# Substitutions in a minibinder against a Mesorhizobium DUF982 protein

The target is a DUF982 domain-containing protein from an unclassified Mesorhizobium.

Target sequence: MHDRTFSTPVALTVGAGYKRTIASFSEMHEFLTEFPPSRRRLSYGAAVKACEAARAGEISAEAARDALITFAVTAGILWPAAQPAVSVKPVVRGLGGYAA

Starting minibinder: NKKKKLKKKIEKLFEKLSGKHDPDSAFRKVIEEVSKLSGIDPDDLMELFKEIVSGYKKRAKEQGEDDGEISEEQYESIYKRFLRLFKIYVEHQ

Structure prediction before any mutation:
Amino acid sequence: MHDRTFSTPVALTVGAGYKRTIASFSEMHEFLTEFPPSRRRLSYGAAVKACEAARAGEISAEAARDALITFAVTAGILWPAAQPAVSVKPVVRGLGGYAA
Amino acid sequence: NKKKKLKKKIEKLFEKLSGKHDPDSAFRKVIEEVSKLSGIDPDDLMELFKEIVSGYKKRAKEQGEDDGEISEEQYESIYKRFLRLFKIYVEHQ
């Protein structure tokens, strides 16, 4: 069984401020399963559905990644600074496109 | 075919929000249409949208952008993310 991956990992803040990187559908599923039930709102449910759809081949990895980021921003757990998916900060213009 | 029809309806909702100078009225209409498609309470959808906007404002502040203000381009990106999230939710209930 091949676990599909995001081309750019998503970095999240977990626990007491630790960084957790999600780079595959399995890691996304594992994280969502661990997320506290008392904080699960509509964006969480959509992220779960996106993960399930991506694992079934029904949506792209990019779409699943987008749903994860939207949930993470909504929940306030997207890793701060230039860590988001576009922030890998090499000087390479063809990928990412960001300057530090 | 049903996914194609839903995608086209969501794209039309995006266009209703783009270029609007009165986002409250245009956005309210979009929320009502999304509510009809999903069965989700429009107040809950409005709250979700406000939470997404609030999250992006906080993130902009963390990245050193002035006072966390969101540009018109960023609002369009937020609208697109909101509707994509919602499309997944409706199609995969």
């Amino acid at each position: 069984m091949h676990d599909r991956t995001f081309s750019t990992p998503v970095a999240l803040t977990v626990g007491a401020g630790y960084k957790r990187t999600i780079a595959s559908f399995s890691e996304m599923h594992e994280f969502l399963t661990e997320f506290p039930p008392s904080r699960r709102r509509l964006s969480y449910g959509a992220a779960v559905k996106a993960c399930e759809a991506a694992r079934a081949g029904e949506i792209s990895a990019e779409a699943a990644r987008d749903a994860l980021i939207t949930f993470a921003v909504t929940a306030g757990i997207l890793w701060p600074a230039a860590q988001p998916a576009v922030s890998v900060k090499p000087v390479v213009r063809g990928l990412g496109g960001y300057a530090a | 075919n049903k996914k194609k029809k839903l995608k086209k309806k969501i794209e039309k909702l995006f266009e209703k929000l783009s270029g609007k100078h009165d986002p409250d009225s245009a956005f309210r209409k979009v929320i009502e249409e999304v509510s009809k498609l999903s069965g989700i309470d429009p107040d809950d959808l409005m709250e979700l949208f406000k939470e997404i906007v609030s999250g992006y404002k906080k993130r902009a502040k963390e990245q050193g952008e002035d006072d966390g203000e969101i540009s018109e381009e960023q609002y369009e990106s937020i609208y697109k993310r909101f509707l994509r999230l919602f499309k997944i939710y409706v199609e995969h209930q």

Every structure and outcome below is computed, and none comes from a binding measurement.

## Q to N at position 63, E to A at position 73

The binder's Q63, in helix 3, and E73, in helix 4, have no steady contact with the target. Replacing both leaves predicted binding about the same. N63 only grazes the target's A81 and A73 stays out of contact, so the starting design remains the baseline.

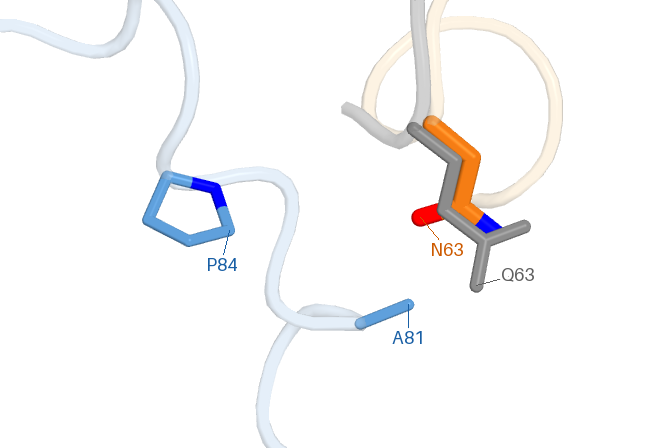
Q to N at position 63 with target A81 and P84; close-ups show the old side chain in gray, the new one in orange and target residues in blue. Only one of the repeated predictions is pictured each time, with dashes for its possible hydrogen bonds; the description keeps to bonds found in a majority of the models.

## L to E at position 85, I to T at position 88

In binder helix 4, L85 rests on the target's A46, A67 and T70, and I88 on K49 and A50. This mutant comes out far behind in the prediction, with no reliable pose. A charge and a small polar group probably suit this largely nonpolar patch poorly, though their effects can't be separated.

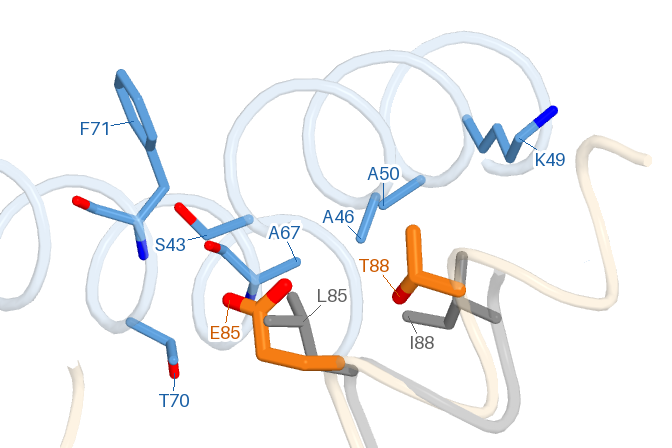
The substitutions at 85 and 88, laid onto the baseline's pose, with target residues including A46, K49, A50, A67 and T70.

## Y to W at position 56, L to Q at position 85

The binder's Y56 lies against target V73 from helix 3, while L85 covers A46, A67 and T70. The pair is predicted to weaken binding, and the pose is uncertain. Glutamine may be too polar for the leucine's site, or tryptophan too bulky for the tyrosine's.

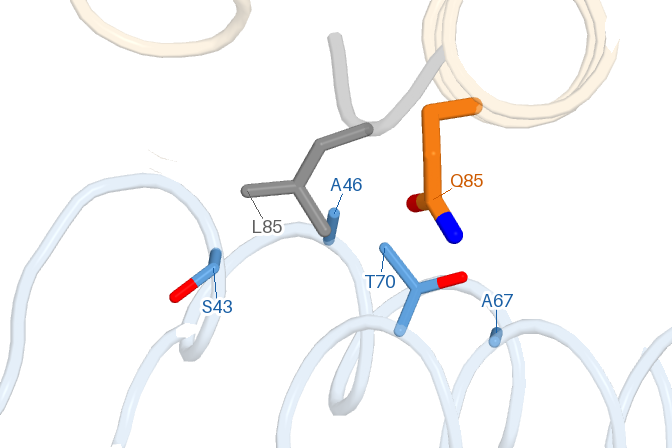
L to Q at position 85 with target S43, A46, A67 and T70.

## Q to F at position 63, H to F at position 92

Binder Q63 has no steady partner. H92, in the loop after helix 4, touches target A53 and E58 and hydrogen-bonds to E58 and the K49 backbone. The mutant ranks level with the baseline and is not kept.

F63 now reaches the target's A81. F92 retains the backbone bond and lies against K49, A53, E58 and I59, but loses the bond to E58. The added packing may simply offset that loss.

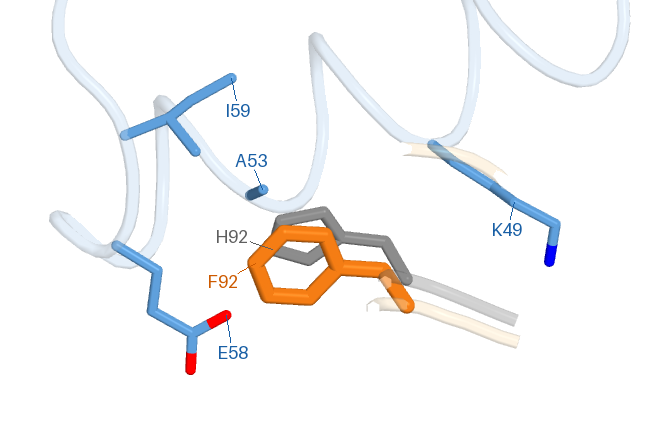
H to F at position 92 with target K49, A53, E58 and I59.

## K to N at position 3, E to V at position 62

The binder's K3, in helix 1, makes no steady target contact, and E62, in helix 3, just brushes target P80. Predicted binding hardly moves, so the baseline stands. V62 settles against target A82 and binder R59 gains a hydrogen bond to the P80 backbone, but these peripheral contacts seem to add little.

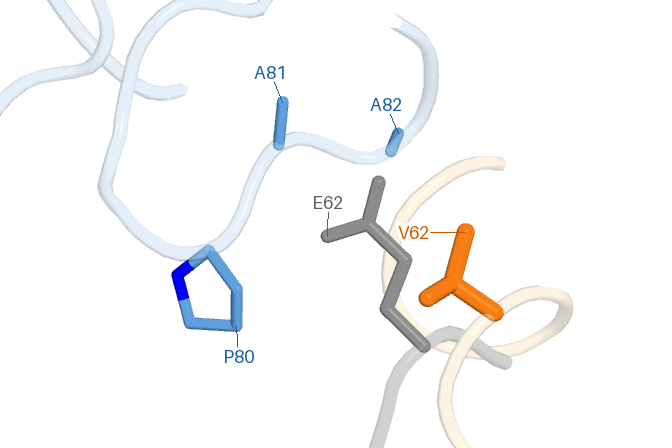
E to V at position 62 with target P80, A81 and A82.

## R to Q at position 59, R to N at position 84

Binder R59, in helix 3, leans on the target's loop residue L78, and R84, in helix 4, forms a salt bridge with target D66. The mutant ranks about the same and is set aside.

Q59 only skims V73 and L78, and N84 has no steady contact. Meanwhile, binder R81 gains a hydrogen bond to the D66 backbone and I88 reaches target A46. The R84 bridge looks dispensable, perhaps because water competes well for exposed charges.

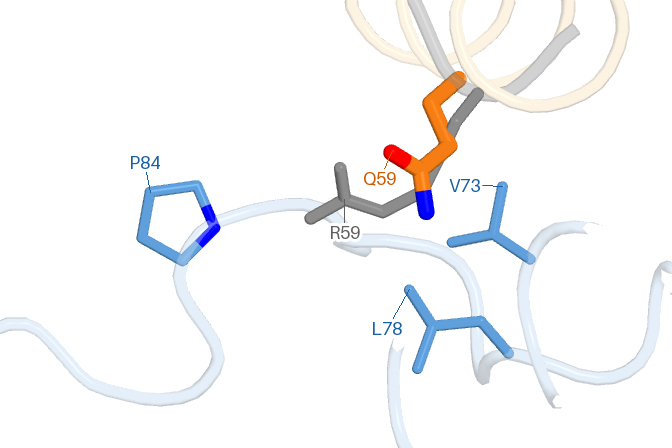
R to Q at position 59 with target V73, L78 and P84.

## D to I at position 44, E to S at position 51

Along binder helix 3, D44 contacts target L42 and E51 contacts T74. Together, the substitutions are predicted to destabilize the complex. S51 still meets T74, but I44 has only slight contact with L42 despite being hydrophobic. Branched isoleucine may fit badly here, or short serine may replace glutamate poorly.

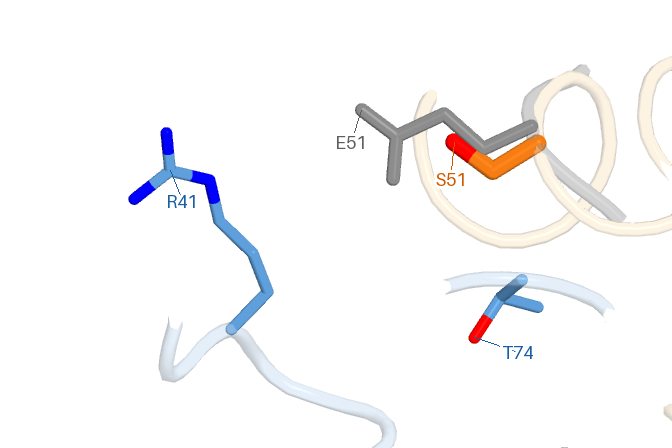
E to S at position 51 with target R41 and T74.

## L to D at position 45, R to E at position 84

The binder's L45, in helix 3, lightly touches target L42, and R84 pairs with D66. With acids at both positions, the mutant ranks far worse and has no dependable pose. Since asparagine at 84 was tolerated, losing the bridge is an unlikely explanation. E84 may repel D66, or D45 may disturb the packing of the binder's own helices.

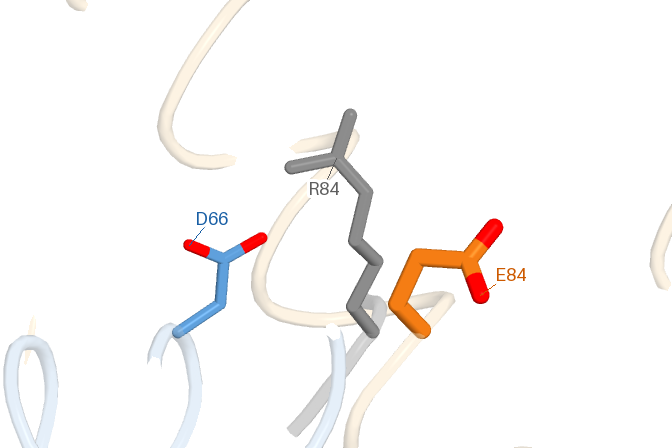
R to E at position 84 with target D66.

## Y to R at position 56, R to K at position 59

Binder Y56 and R59 sit about a helical turn apart, on target V73 and L78 respectively. This combination is predicted to weaken binding sharply, and the model finds no convincing pose. Trading an aromatic ring for a flexible, charged chain beside a valine is a plausible cause, although lysine may contribute.

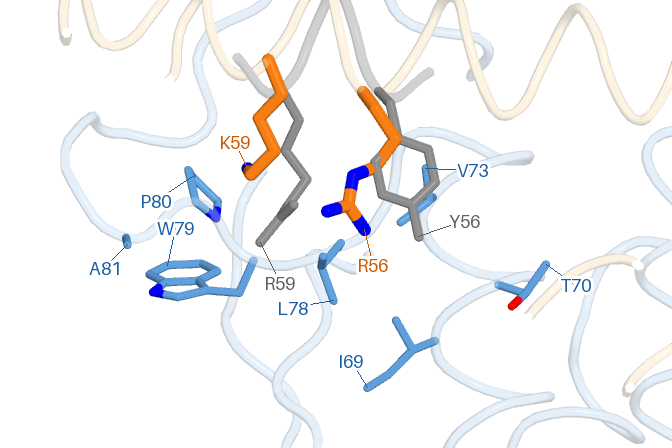
The substitutions at 56 and 59 with target residues including V73, L78, W79 and P80.

## L to I at position 37, R to I at position 59

L37, in binder helix 2, has no steady target contact, while R59 rests on target L78. The prediction shows essentially no change, and the baseline stays. I37 remains off the interface, and I59 packs against V73 instead of L78. Position 59 apparently does not need a positive charge.

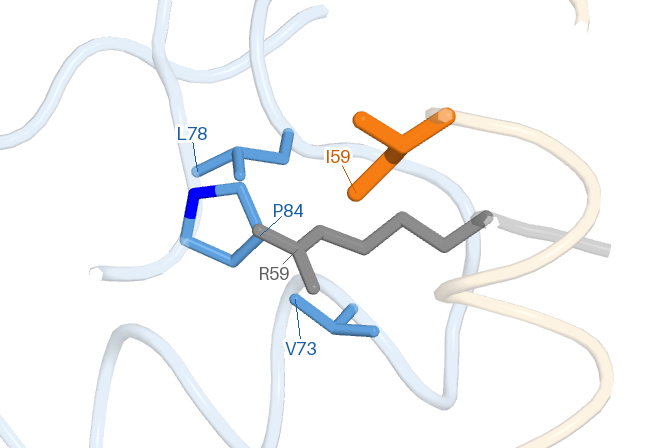
R to I at position 59 with target V73, L78 and P84.

## D to I at position 44, R to K at position 59

The binder's D44 and R59 touch target L42 and L78, toward opposite ends of helix 3. The mutant comes out behind in the prediction, without a trustworthy pose. Each substitution has already appeared in a mutant that ranked worse, but neither has been tried alone, so either could be responsible.

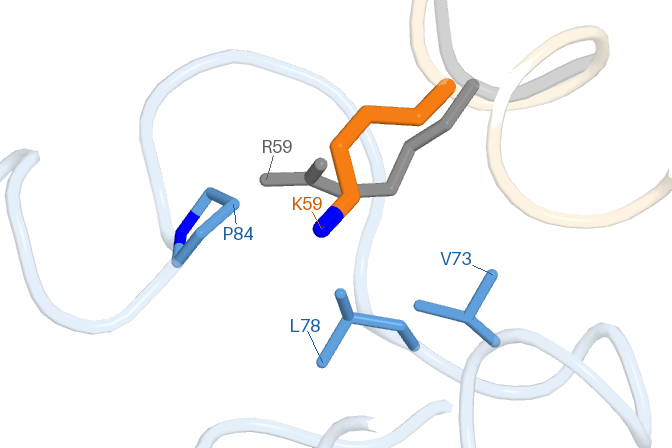
R to K at position 59, laid onto the baseline's pose, with target V73, L78 and P84.

## I to L at position 52, Q to N at position 63

Binder I52, in helix 3, packs against target T70, and Q63 has no steady contact. This pair is predicted to strengthen binding greatly, and it becomes the baseline.

L52 lies against T74 instead, while N63 again only grazes A81. The rest of the binder adjusts: K58 hydrogen-bonds to the backbone of target G76, I88 gains A46, and L85 leaves A67. N63 did little in the first mutant, which points to leucine as the likelier cause. It branches farther from the backbone than isoleucine and favors helices more, which may let helix 3 seat better.

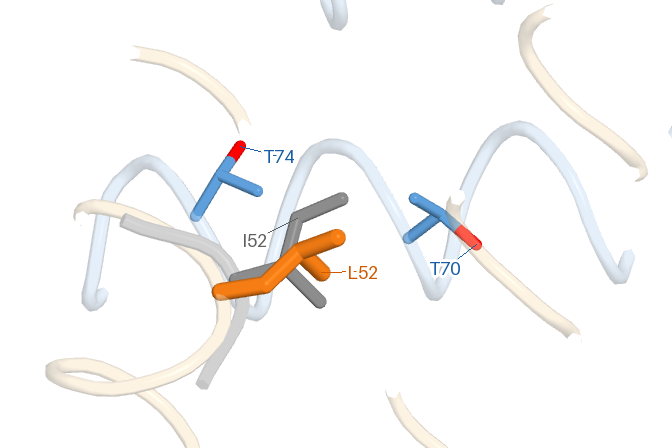
I to L at position 52 with target T70 and T74.

## R to Q at position 81, L to F at position 85

In the new baseline, R81 of binder helix 4 forms a salt bridge with target D66 and both packs against and hydrogen-bonds to T70. L85 rests on S43 and A46. Replacing the two is predicted to destabilize the complex severely.

Q81 keeps only the T70 hydrogen bond, and F85 contacts L42 and A46. Binder D44 loses L42, and I88 loses A46 and K49. The larger ring may wedge its neighbors away from the target, though the loss of arginine's reach could matter too.

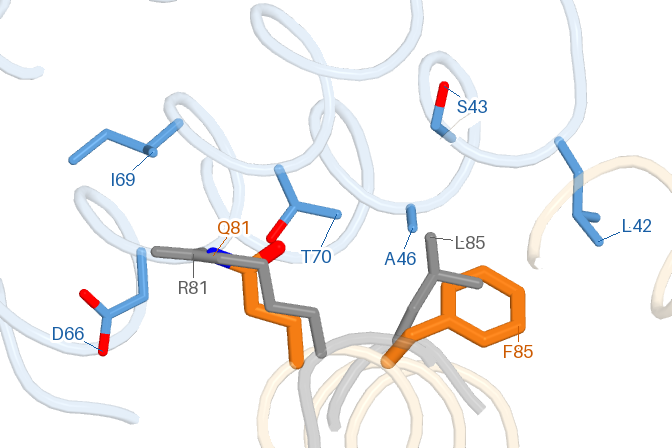
The substitutions at 81 and 85 with target L42, S43, A46, D66, I69 and T70.

## E to A at position 62, R to A at position 84

Binder E62 now packs against target P80, and R84 still bridges to D66. The double alanine mutant ranks better and is carried forward as the baseline.

Neither alanine holds a steady target contact. Binder R81 also loses its salt bridge with D66, while R59 gains a hydrogen bond to the backbone of target L78. These contacts don't readily explain the gain. Alanine may steady the helices, or removing long side chains may let the binder settle.

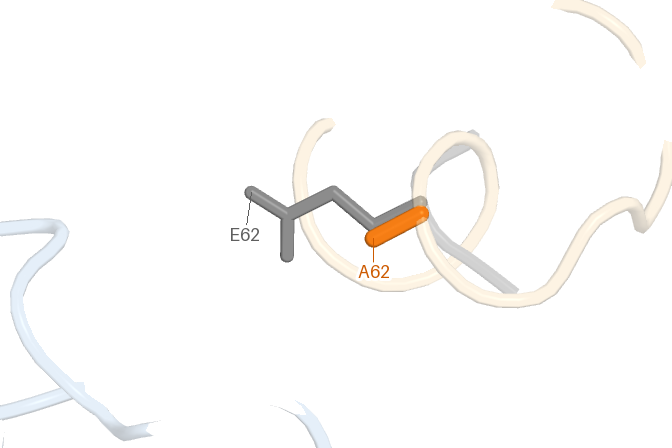
E to A at position 62, with the previous binder laid onto the new pose and no target residue close enough to draw.

## F to N at position 14, Y to F at position 56

F14, in binder helix 1, has no steady target contact, and Y56 lies on target V73. The mutant falls behind the baseline in the prediction. F56 keeps V73, and binder L85 even gains T70, so the contacts offer no clear reason. Asparagine at 14 may weaken the binder's own fold, though a role for the tyrosine hydroxyl can't be excluded.

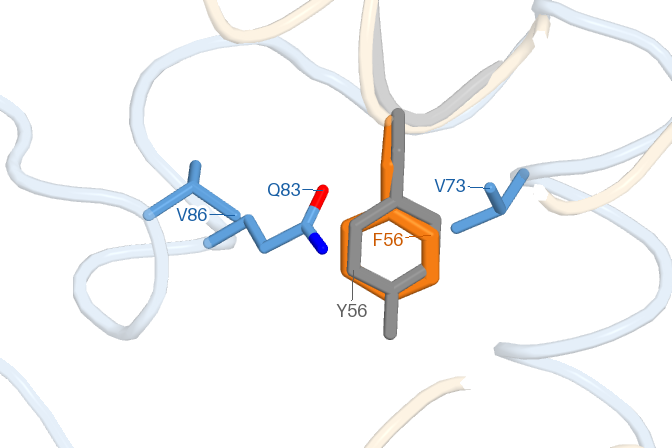
Y to F at position 56 with target V73, Q83 and V86.

## L to M at position 48, Y to R at position 56

At this point binder L48, in helix 3, only brushes target L42, S43 and T74, while Y56 packs against V73. The mutant ranks far worse.

M48 packs against L42 and S43, and binder L45 gains L42. However, R56 scarcely reaches V73, and binder R81 loses both I69 and its bond to the D66 backbone. Both mutants with arginine at 56 fare very poorly, suggesting that this site prefers a ring.

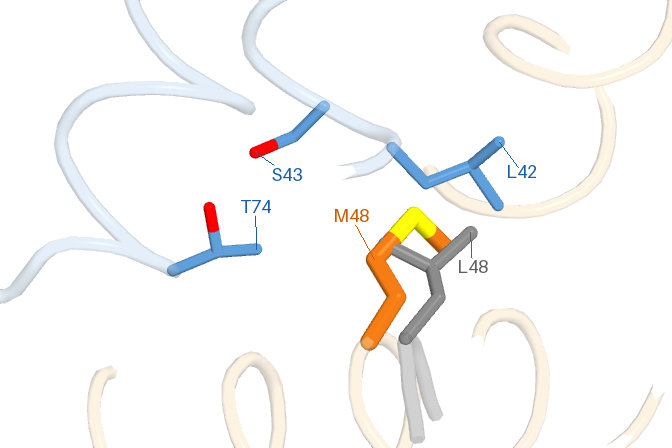
L to M at position 48 with target L42, S43 and T74.

## The final design

The best design overall carries I to L at position 52, E to A at position 62, Q to N at position 63 and R to A at position 84. It ranks far better than the start, and its interface is predicted with confidence.

Final sequence: NKKKKLKKKIEKLFEKLSGKHDPDSAFRKVIEEVSKLSGIDPDDLMELFKELVSGYKKRAKANGEDDGEISEEQYESIYKRFLALFKIYVEHQ

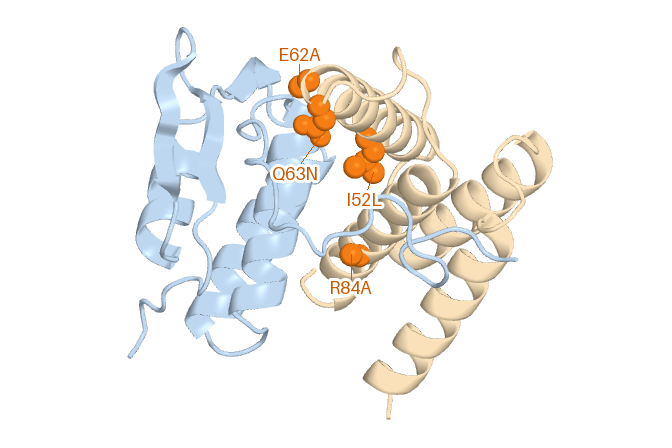
The whole final complex, with the target in pale blue, the binder in pale orange and the side chains that differ from the start as orange spheres.

## What this target wants from a binder

The predictions favor two helices laid against a largely nonpolar target surface, with hydrogen bonds to the backbone around it. On binder helix 3, that means leucine at 52 against target T74 and tyrosine at 56 against V73. D44 meets target L42, and E51 pairs with R41. K58 and R59 bond to the target's loop backbone at G76, L78 and W79, although mutants with glutamine or isoleucine at 59 held level.

On helix 4, the favored side chains are aliphatic at 85 and 88, with leucine over target S43 and A46 and isoleucine over A46 and K49. Y89, never varied, covers L42, G45, A46 and K49 and bonds to the target backbone. The long arginine at 81 lies along I69 and T70 and bonds to T70 and the D66 backbone. Alanine suffices at 62 and 84, and salt bridges to D66 appear unnecessary.

Because substitutions came in pairs, the warnings are inferences. The predictions argue most consistently against arginine at 56, polar or bulkier residues at 85, isoleucine at 44 and lysine at 59. Acids at 45 and 84 are also suspect, as is a polar residue in place of the binder's F14.